# Mutating a minibinder against a DUF1637 protein

The binder covers a surface made mostly of beta strands, with adjoining loops, on a DUF1637 domain-containing protein from Carnobacteriaceae. All structures and binding outcomes here are computed, and none has been tested experimentally.

Target sequence: MGNIANQAGVCFSFDTFKTVKKVLAKSEKIDRHNHIGHQIVFVIVKGSVTVLLDGQEEHLLTPGTVLTFNGEHTIEAEANEHSEIFVTLIKE

Starting binder: NEEEGMSAEERRRWRESMAILAENLKAILDIIEANPPTPEMRRDLQEAYRLYERIRGGAPDARRALRELLAVLQRLAREQAAR

Backbone model:
Amino acid sequence: MGNIANQAGVCFSFDTFKTVKKVLAKSEKIDRHNHIGHQIVFVIVKGSVTVLLDGQEEHLLTPGTVLTFNGEHTIEAEANEHSEIFVTLIKE
Amino acid sequence: NEEEGMSAEERRRWRESMAILAENLKAILDIIEANPPTPEMRRDLQEAYRLYERIRGGAPDARRALRELLAVLQRLAREQAAR
Repeated sequence: MGNIANQAGVCFSFDTFKTVKKVLAKSEKIDRHNHIGHQIVFVIVKGSVTVLLDGQEEHLLTPGTVLTFNGEHTIEAEANEHSEIFVTLIKE
Repeated sequence: NEEEGMSAEERRRWRESMAILAENLKAILDIIEANPPTPEMRRDLQEAYRLYERIRGGAPDARRALRELLAVLQRLAREQAAR
């Protein structure tokens, strides 16, 4: 149990990193994008999300799972149910 | 040292940001640990917590420790997918 923000939005924003909480409805999508120059940590705390990296590599994420990848790769996602996620973007 | 070439204020903010980032990453490790790990994952978690402490404590190689922690997190993600 940690000090995680319960609201959607930017939780922390520094020159070195940013943490964003996203709340997704069932079937809601995160459109394909990237974050050049960052390392990305993607964590599901509620629900279930299917992620595609570079339009190909599929990852099913459930509570307690983590996905980390270099931001040079694209990510897109779709929530399989109501989901709550944290995305941490760490400047290289 | 990552602080070289910074003003005093920039160094303070950098250290603050690293400490907060470390706590954010620790919260993620705690979530992984609570979703019970395999024995292999437990070894990786021990390494990740050690790296967290080095980042939190402001070790001279904190940026390297952060890169290593992120690599361990990637290993944990693969181990979770494999079970």

Each design mutates the helical binder and is compared with the parent, the best design so far.

## Glutamine 80 to lysine

Would this mutation disrupt binding?

Prediction: Yes, severely. In helix 3, Gln80 hydrogen-bonds to the target backbone at Gly64 and Val66 and rests against Thr65. Lysine, which cannot both donate and accept as an amide does, makes no lasting contact.

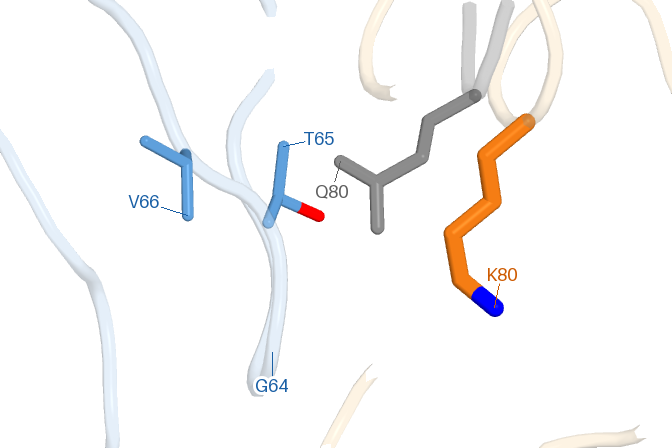
Glutamine 80 to lysine near Gly64, Thr65 and Val66, with the old side chain gray, the new orange and target residues blue. In every panel, a dashed line is a polar contact in that particular model; a bond that most other predictions lack is treated as absent in the text.

## Isoleucine 28 to glutamine, arginine 63 to valine

Does this pair leave binding intact?

Prediction: No, it greatly impairs binding. In helix 1, Gln28 keeps isoleucine's contact with target Val43 but trades Val66 for Phe86 and a hydrogen bond to Thr88. Position 63 moves from grazing target Lys91 and Glu92 to touching Phe12. The binder shifts, pulling its Ile20 off target Phe12 and Phe14. Either mutation could be responsible.

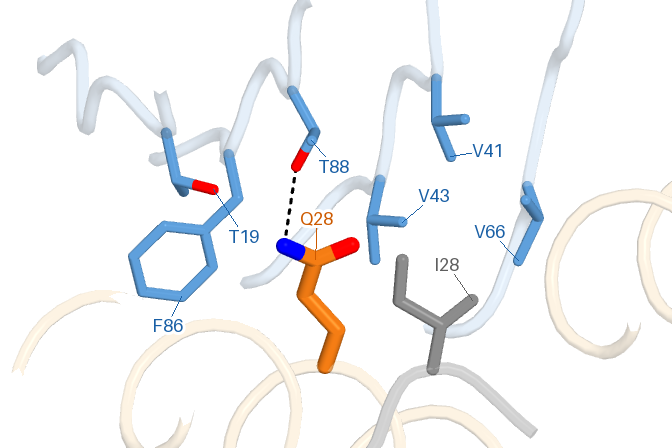
Isoleucine 28 to glutamine near target Val43, Val66, Phe86 and Thr88.

## Leucine 21 to tryptophan

Would this mutation strengthen the binder's grip?

Prediction: No, it weakens the grip drastically, leaving no reliable bound arrangement. Leu21 nestles against target Phe17 and Ile90, where tryptophan is probably too bulky.

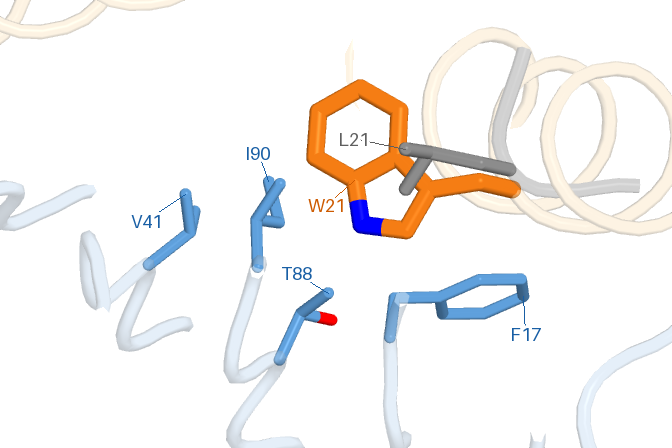
Leucine 21 to tryptophan, overlaid on the parent's pose, near target Phe17 and Ile90.

## Isoleucine 20 to tyrosine

Is this variant expected to bind more strongly?

Prediction: No, it appears to bind more weakly. Tyrosine touches target Phe12, Phe14 and Phe17 just as isoleucine does, and binder Asn24 gains hydrogen bonds to target Thr19 and Thr88. These contacts do not explain the decline.

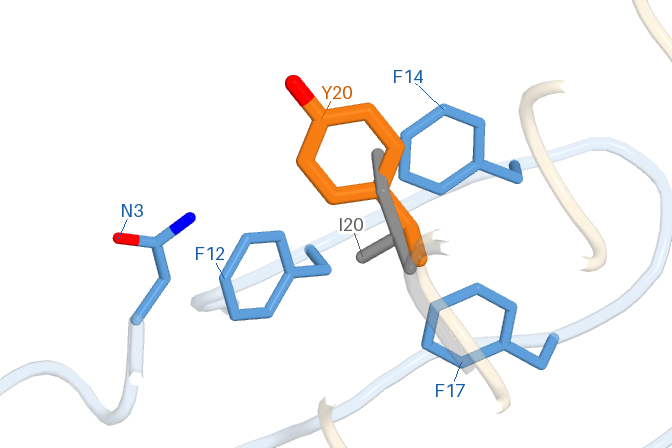
Isoleucine 20 to tyrosine near target Phe12, Phe14 and Phe17.

## Alanine 77 to leucine

Would this mutation disrupt binding?

Prediction: Yes, badly. Leucine presses on target Val66, which alanine only brushes, but binder Ile32 loses Val66 and binder Gln80 loses its bond to target Gly64. The larger side chain may wedge the surfaces apart.

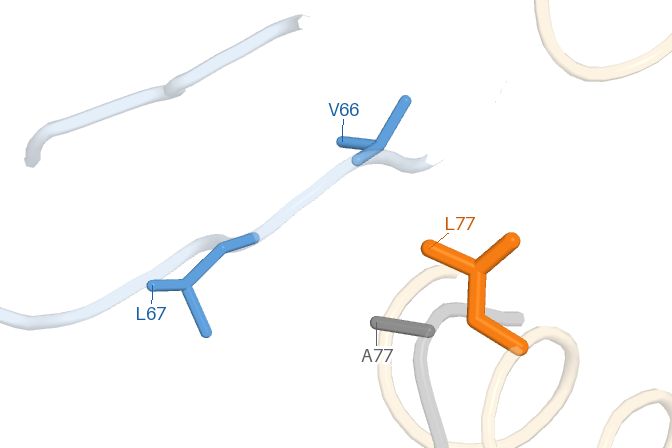
Alanine 77 to leucine near target Val66 and Leu67.

## Serine 17 to leucine, isoleucine 20 to tyrosine

Does binding survive this pair?

Prediction: No, it is severely impaired, with no dependable pose. Ser17 touches target Phe14 and hydrogen-bonds to Thr16, a bond leucine's side chain cannot make. Tyr20 alone is less damaging, suggesting that Leu17 adds to the harm.

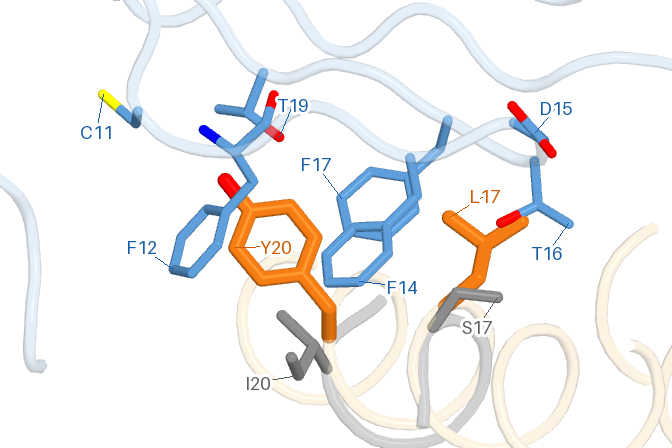
Serine 17 to leucine and isoleucine 20 to tyrosine, overlaid on the parent's pose, near target Phe12, Phe14, Thr16 and Phe17.

## Serine 17 to asparagine

Would this mutation tighten the grip?

Prediction: No, it weakens it greatly, and no convincing complex emerges. Asparagine is polar too, so serine's small size probably matters beside target Phe14 and Thr16.

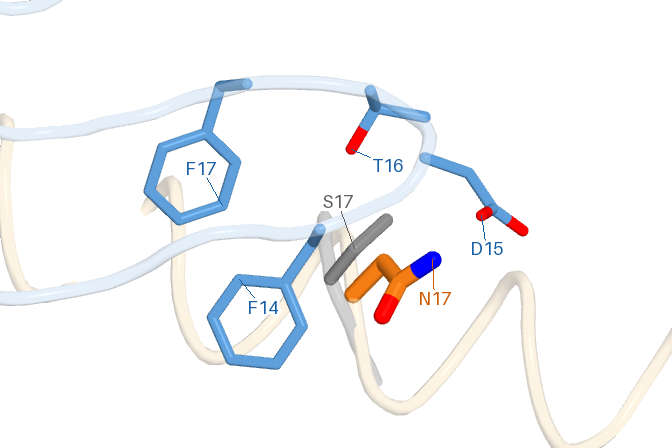
Serine 17 to asparagine near target Phe14 and Thr16.

## Asparagine 24 to leucine

Is this variant expected to bind more strongly?

Prediction: No, it appears to bind far more weakly. Asn24 lies against target Phe12, whereas leucine only skims Thr19 and Thr88. Binder Ile32 and Gln80 also lose contacts with target Val66, so leucine's shape may unseat the binder.

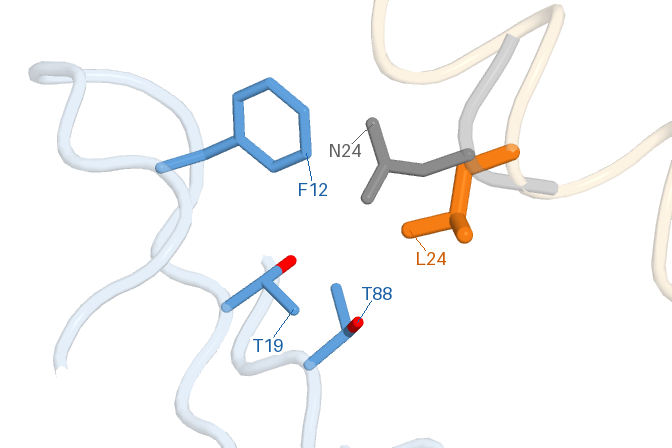
Asparagine 24 to leucine near target Phe12, Thr19 and Thr88.

## Leucine 21 to valine, leucine 70 to isoleucine

Would this pair disrupt binding?

Prediction: Yes, severely, leaving no trustworthy pose. Both leucines touch target Ile90, with Leu21 also meeting Phe17 and Leu70 meeting Gln39. Side chains that branch nearer the backbone may fit poorly, though neither mutation is isolated.

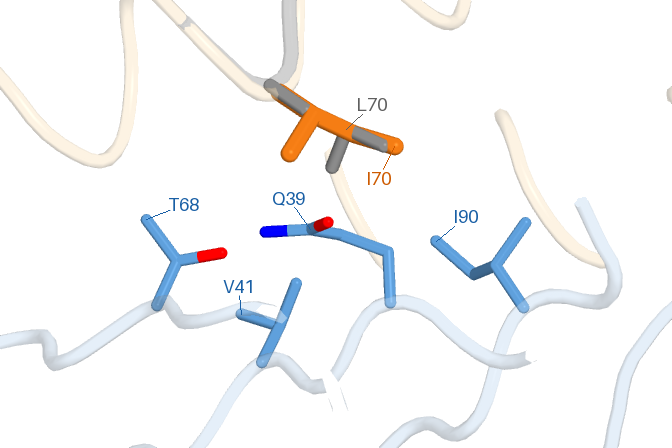
Leucine 70 to isoleucine, overlaid on the parent's pose, near target Gln39 and Ile90.

## Arginine 63 to tryptophan

Does this mutation leave binding intact?

Prediction: No, binding suffers heavily and the binder's placement becomes uncertain. Arg63 only grazes target Lys91 and Glu92, but this charged edge may suit a flexible, polar side chain.

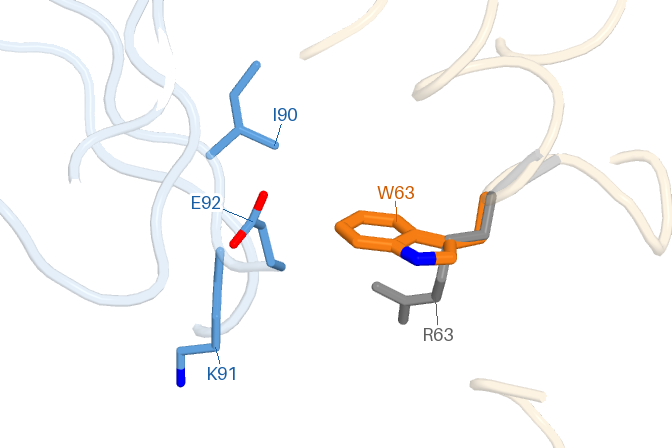
Arginine 63 to tryptophan near target Ile90, Lys91 and Glu92.

## Leucine 69 to phenylalanine

Would this mutation strengthen the grip?

Prediction: Yes, it strengthens binding. Neither side chain stays in contact with the target, but binder Leu66 now meets target Ile90. Phenylalanine may adjust how helix 3 sits within the binder. This design becomes the parent.

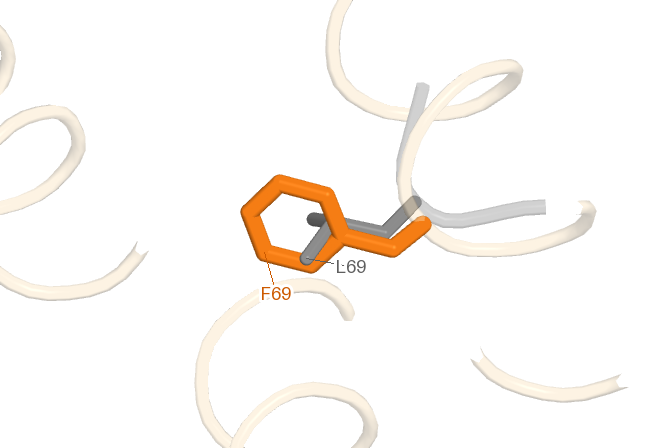
Leucine 69 to phenylalanine, with no target residue close enough to draw.

## Isoleucine 28 to leucine

Is this variant expected to bind more strongly?

Prediction: No, it appears to bind much more weakly. In this parent Ile28 touches target Val43. Leucine reaches Val66 as well, while binder Ala77 loses Val66, hinting that the different branching crowds this hydrophobic patch.

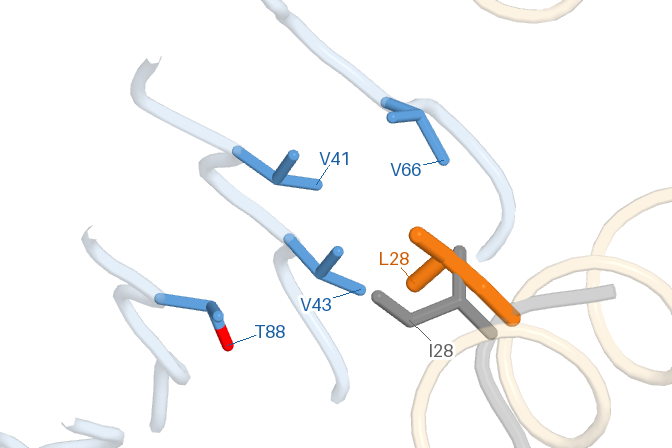
Isoleucine 28 to leucine near target Val43 and Val66.

## Asparagine 24 to valine, isoleucine 31 to leucine

Would this pair disrupt binding?

Prediction: No, it enhances binding. Val24 keeps the contact with target Phe12, and its compact, nonpolar side chain may suit that ring better than asparagine or leucine. Position 31 goes from resting on target Gly64 to lightly touching Val43, Val45 and Gly64. Either mutation could supply the gain, and both join Phe69 in the new parent.

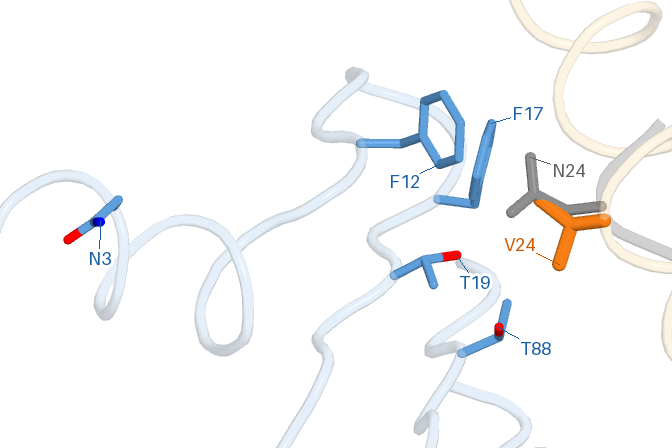
Asparagine 24 to valine near target Phe12, Phe17, Thr19 and Thr88.

## Asparagine 35 to histidine, glycine 57 to proline

Does this pair leave binding intact?

Prediction: No, it impairs binding sharply. In a binder loop, Asn35 touches target Gly64 and hydrogen-bonds to the Pro63 backbone. Histidine touches both without that bond. Position 57 has no lasting target contact either way, but proline could distort helix 2.

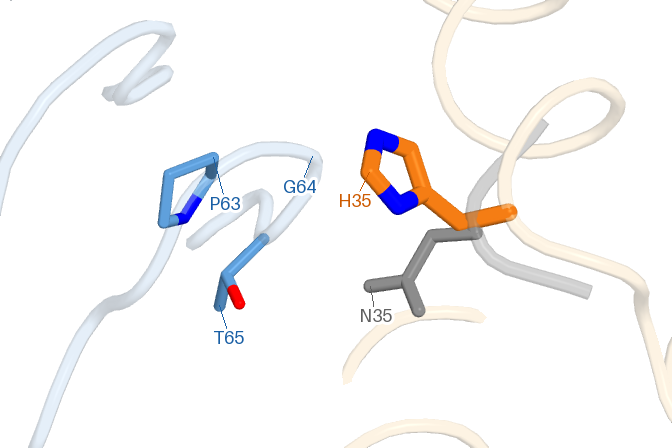
Asparagine 35 to histidine near target Pro63 and Gly64.

## Glutamine 80 to lysine in the current parent

Would this mutation strengthen the grip here?

Prediction: No, it weakens it. Lysine only brushes target Gly64 and Thr65, again giving up glutamine's backbone hydrogen bonds, which probably explains the loss.

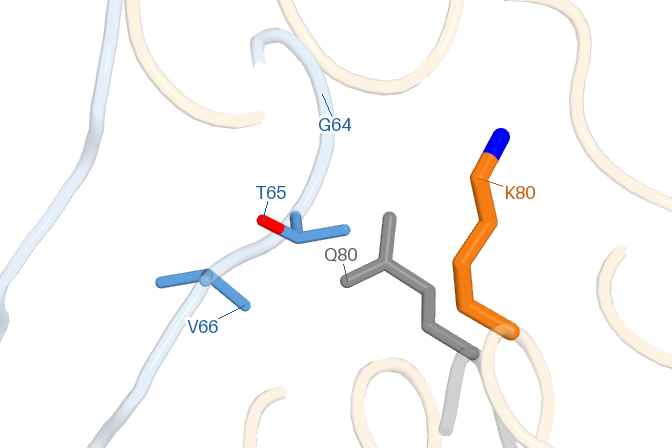
Glutamine 80 to lysine near target Gly64, Thr65 and Val66.

## Isoleucine 20 to leucine, leucine 31 to tyrosine

Is this variant expected to bind more strongly?

Prediction: No, it appears far weaker, with no credible bound pose. Leu20 may fit the target's phenylalanines poorly, or Tyr31 may be too large beside target Val43, Val45 and Gly64.

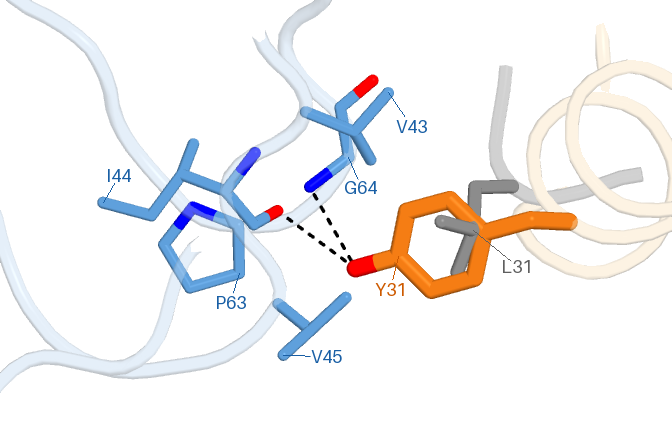
Leucine 31 to tyrosine near target Val43, Val45 and Gly64.

## Glutamate 40 to alanine, methionine 41 to glutamate

Would this pair disrupt binding?

Prediction: No, binding looks undisturbed. Neither helix 2 position engages the target before or after, although binder Asn35 gains a hydrogen bond to the target's Gly64 backbone. The parent stays.

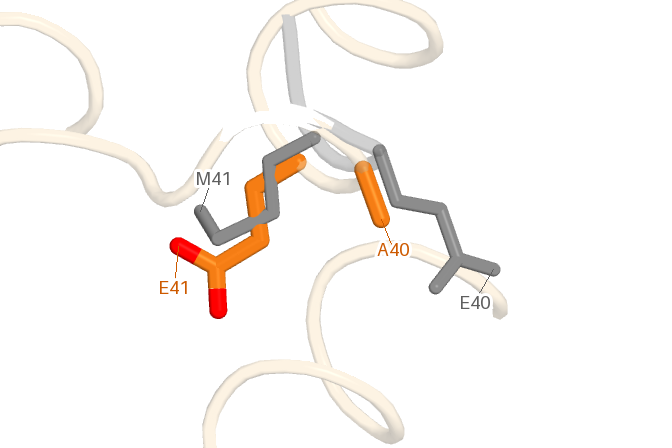
Glutamate 40 to alanine and methionine 41 to glutamate, with no target residue close enough to draw.

## Alanine 8 to proline

Does this mutation leave binding intact?

Prediction: Yes, essentially untouched. Neither residue holds the target, and proline is often tolerated near the start of a helix. The parent is kept.

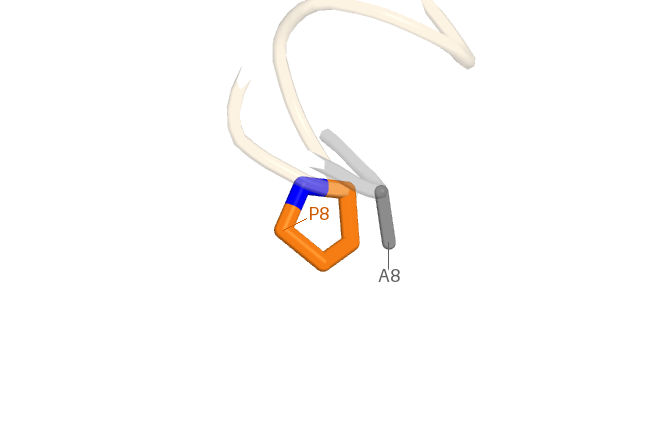
Alanine 8 to proline, with no target residue close enough to draw.

## Isoleucine 20 to alanine, asparagine 35 to histidine

Would this pair strengthen the grip?

Prediction: No, binding stays roughly where it was, so the parent stands. Ala20 keeps target Phe14 and Phe17 but loses Phe12, while binder Val24 gains Phe17, perhaps compensating. His35 retains the bond to the target's Pro63 backbone this time. That points to Pro57 as a likely cause of the earlier loss, without proving it.

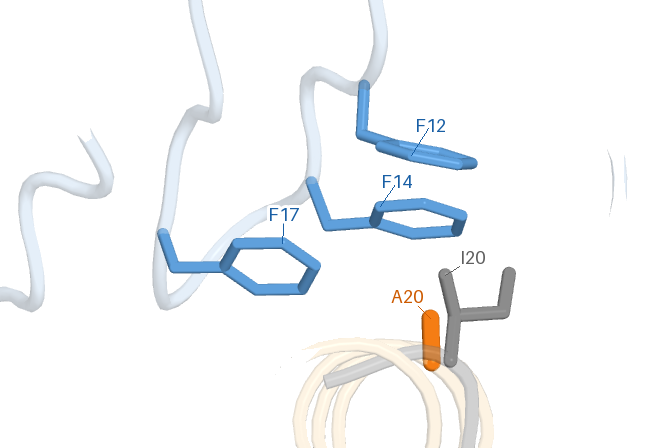
Isoleucine 20 to alanine near target Phe12, Phe14 and Phe17.

## What does this target want from a binder?

The best design carries leucine 69 to phenylalanine, asparagine 24 to valine and isoleucine 31 to leucine, and is predicted to bind far better than the starting binder.

Final binder: NEEEGMSAEERRRWRESMAILAEVLKAILDLIEANPPTPEMRRDLQEAYRLYERIRGGAPDARRALREFLAVLQRLAREQAAR

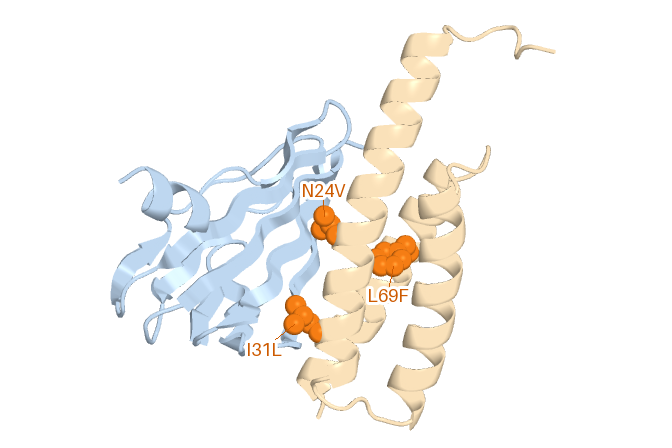
The final complex, with the target pale blue, the binder pale orange and side chains that differ from the start as orange spheres.

The predictions favor closely fitted nonpolar side chains over the strands. Binder Ile20, Leu21 and Val24 cover the target's phenylalanines, and Leu21, Leu66 and Leu70 surround target Ile90. Binder Ile32, Leu73 and a small Ala77 meet target Val66. Isoleucine is preferred at binder position 28, and Phe69 seems to help indirectly.

Around the edges, they favor hydrogen bonds from a small Ser17 to target Thr16, and to the target backbone from Gln80 at Gly64 and Val66, position 35 at Pro63, and Arg63 at Lys91.

They disfavor large rings at binder positions 20, 21 and 63, leucine at 24, 28 and 77, anything tried in place of Ser17, and lysine at 80. On this surface, fit appears to matter more than added bulk or extra contacts.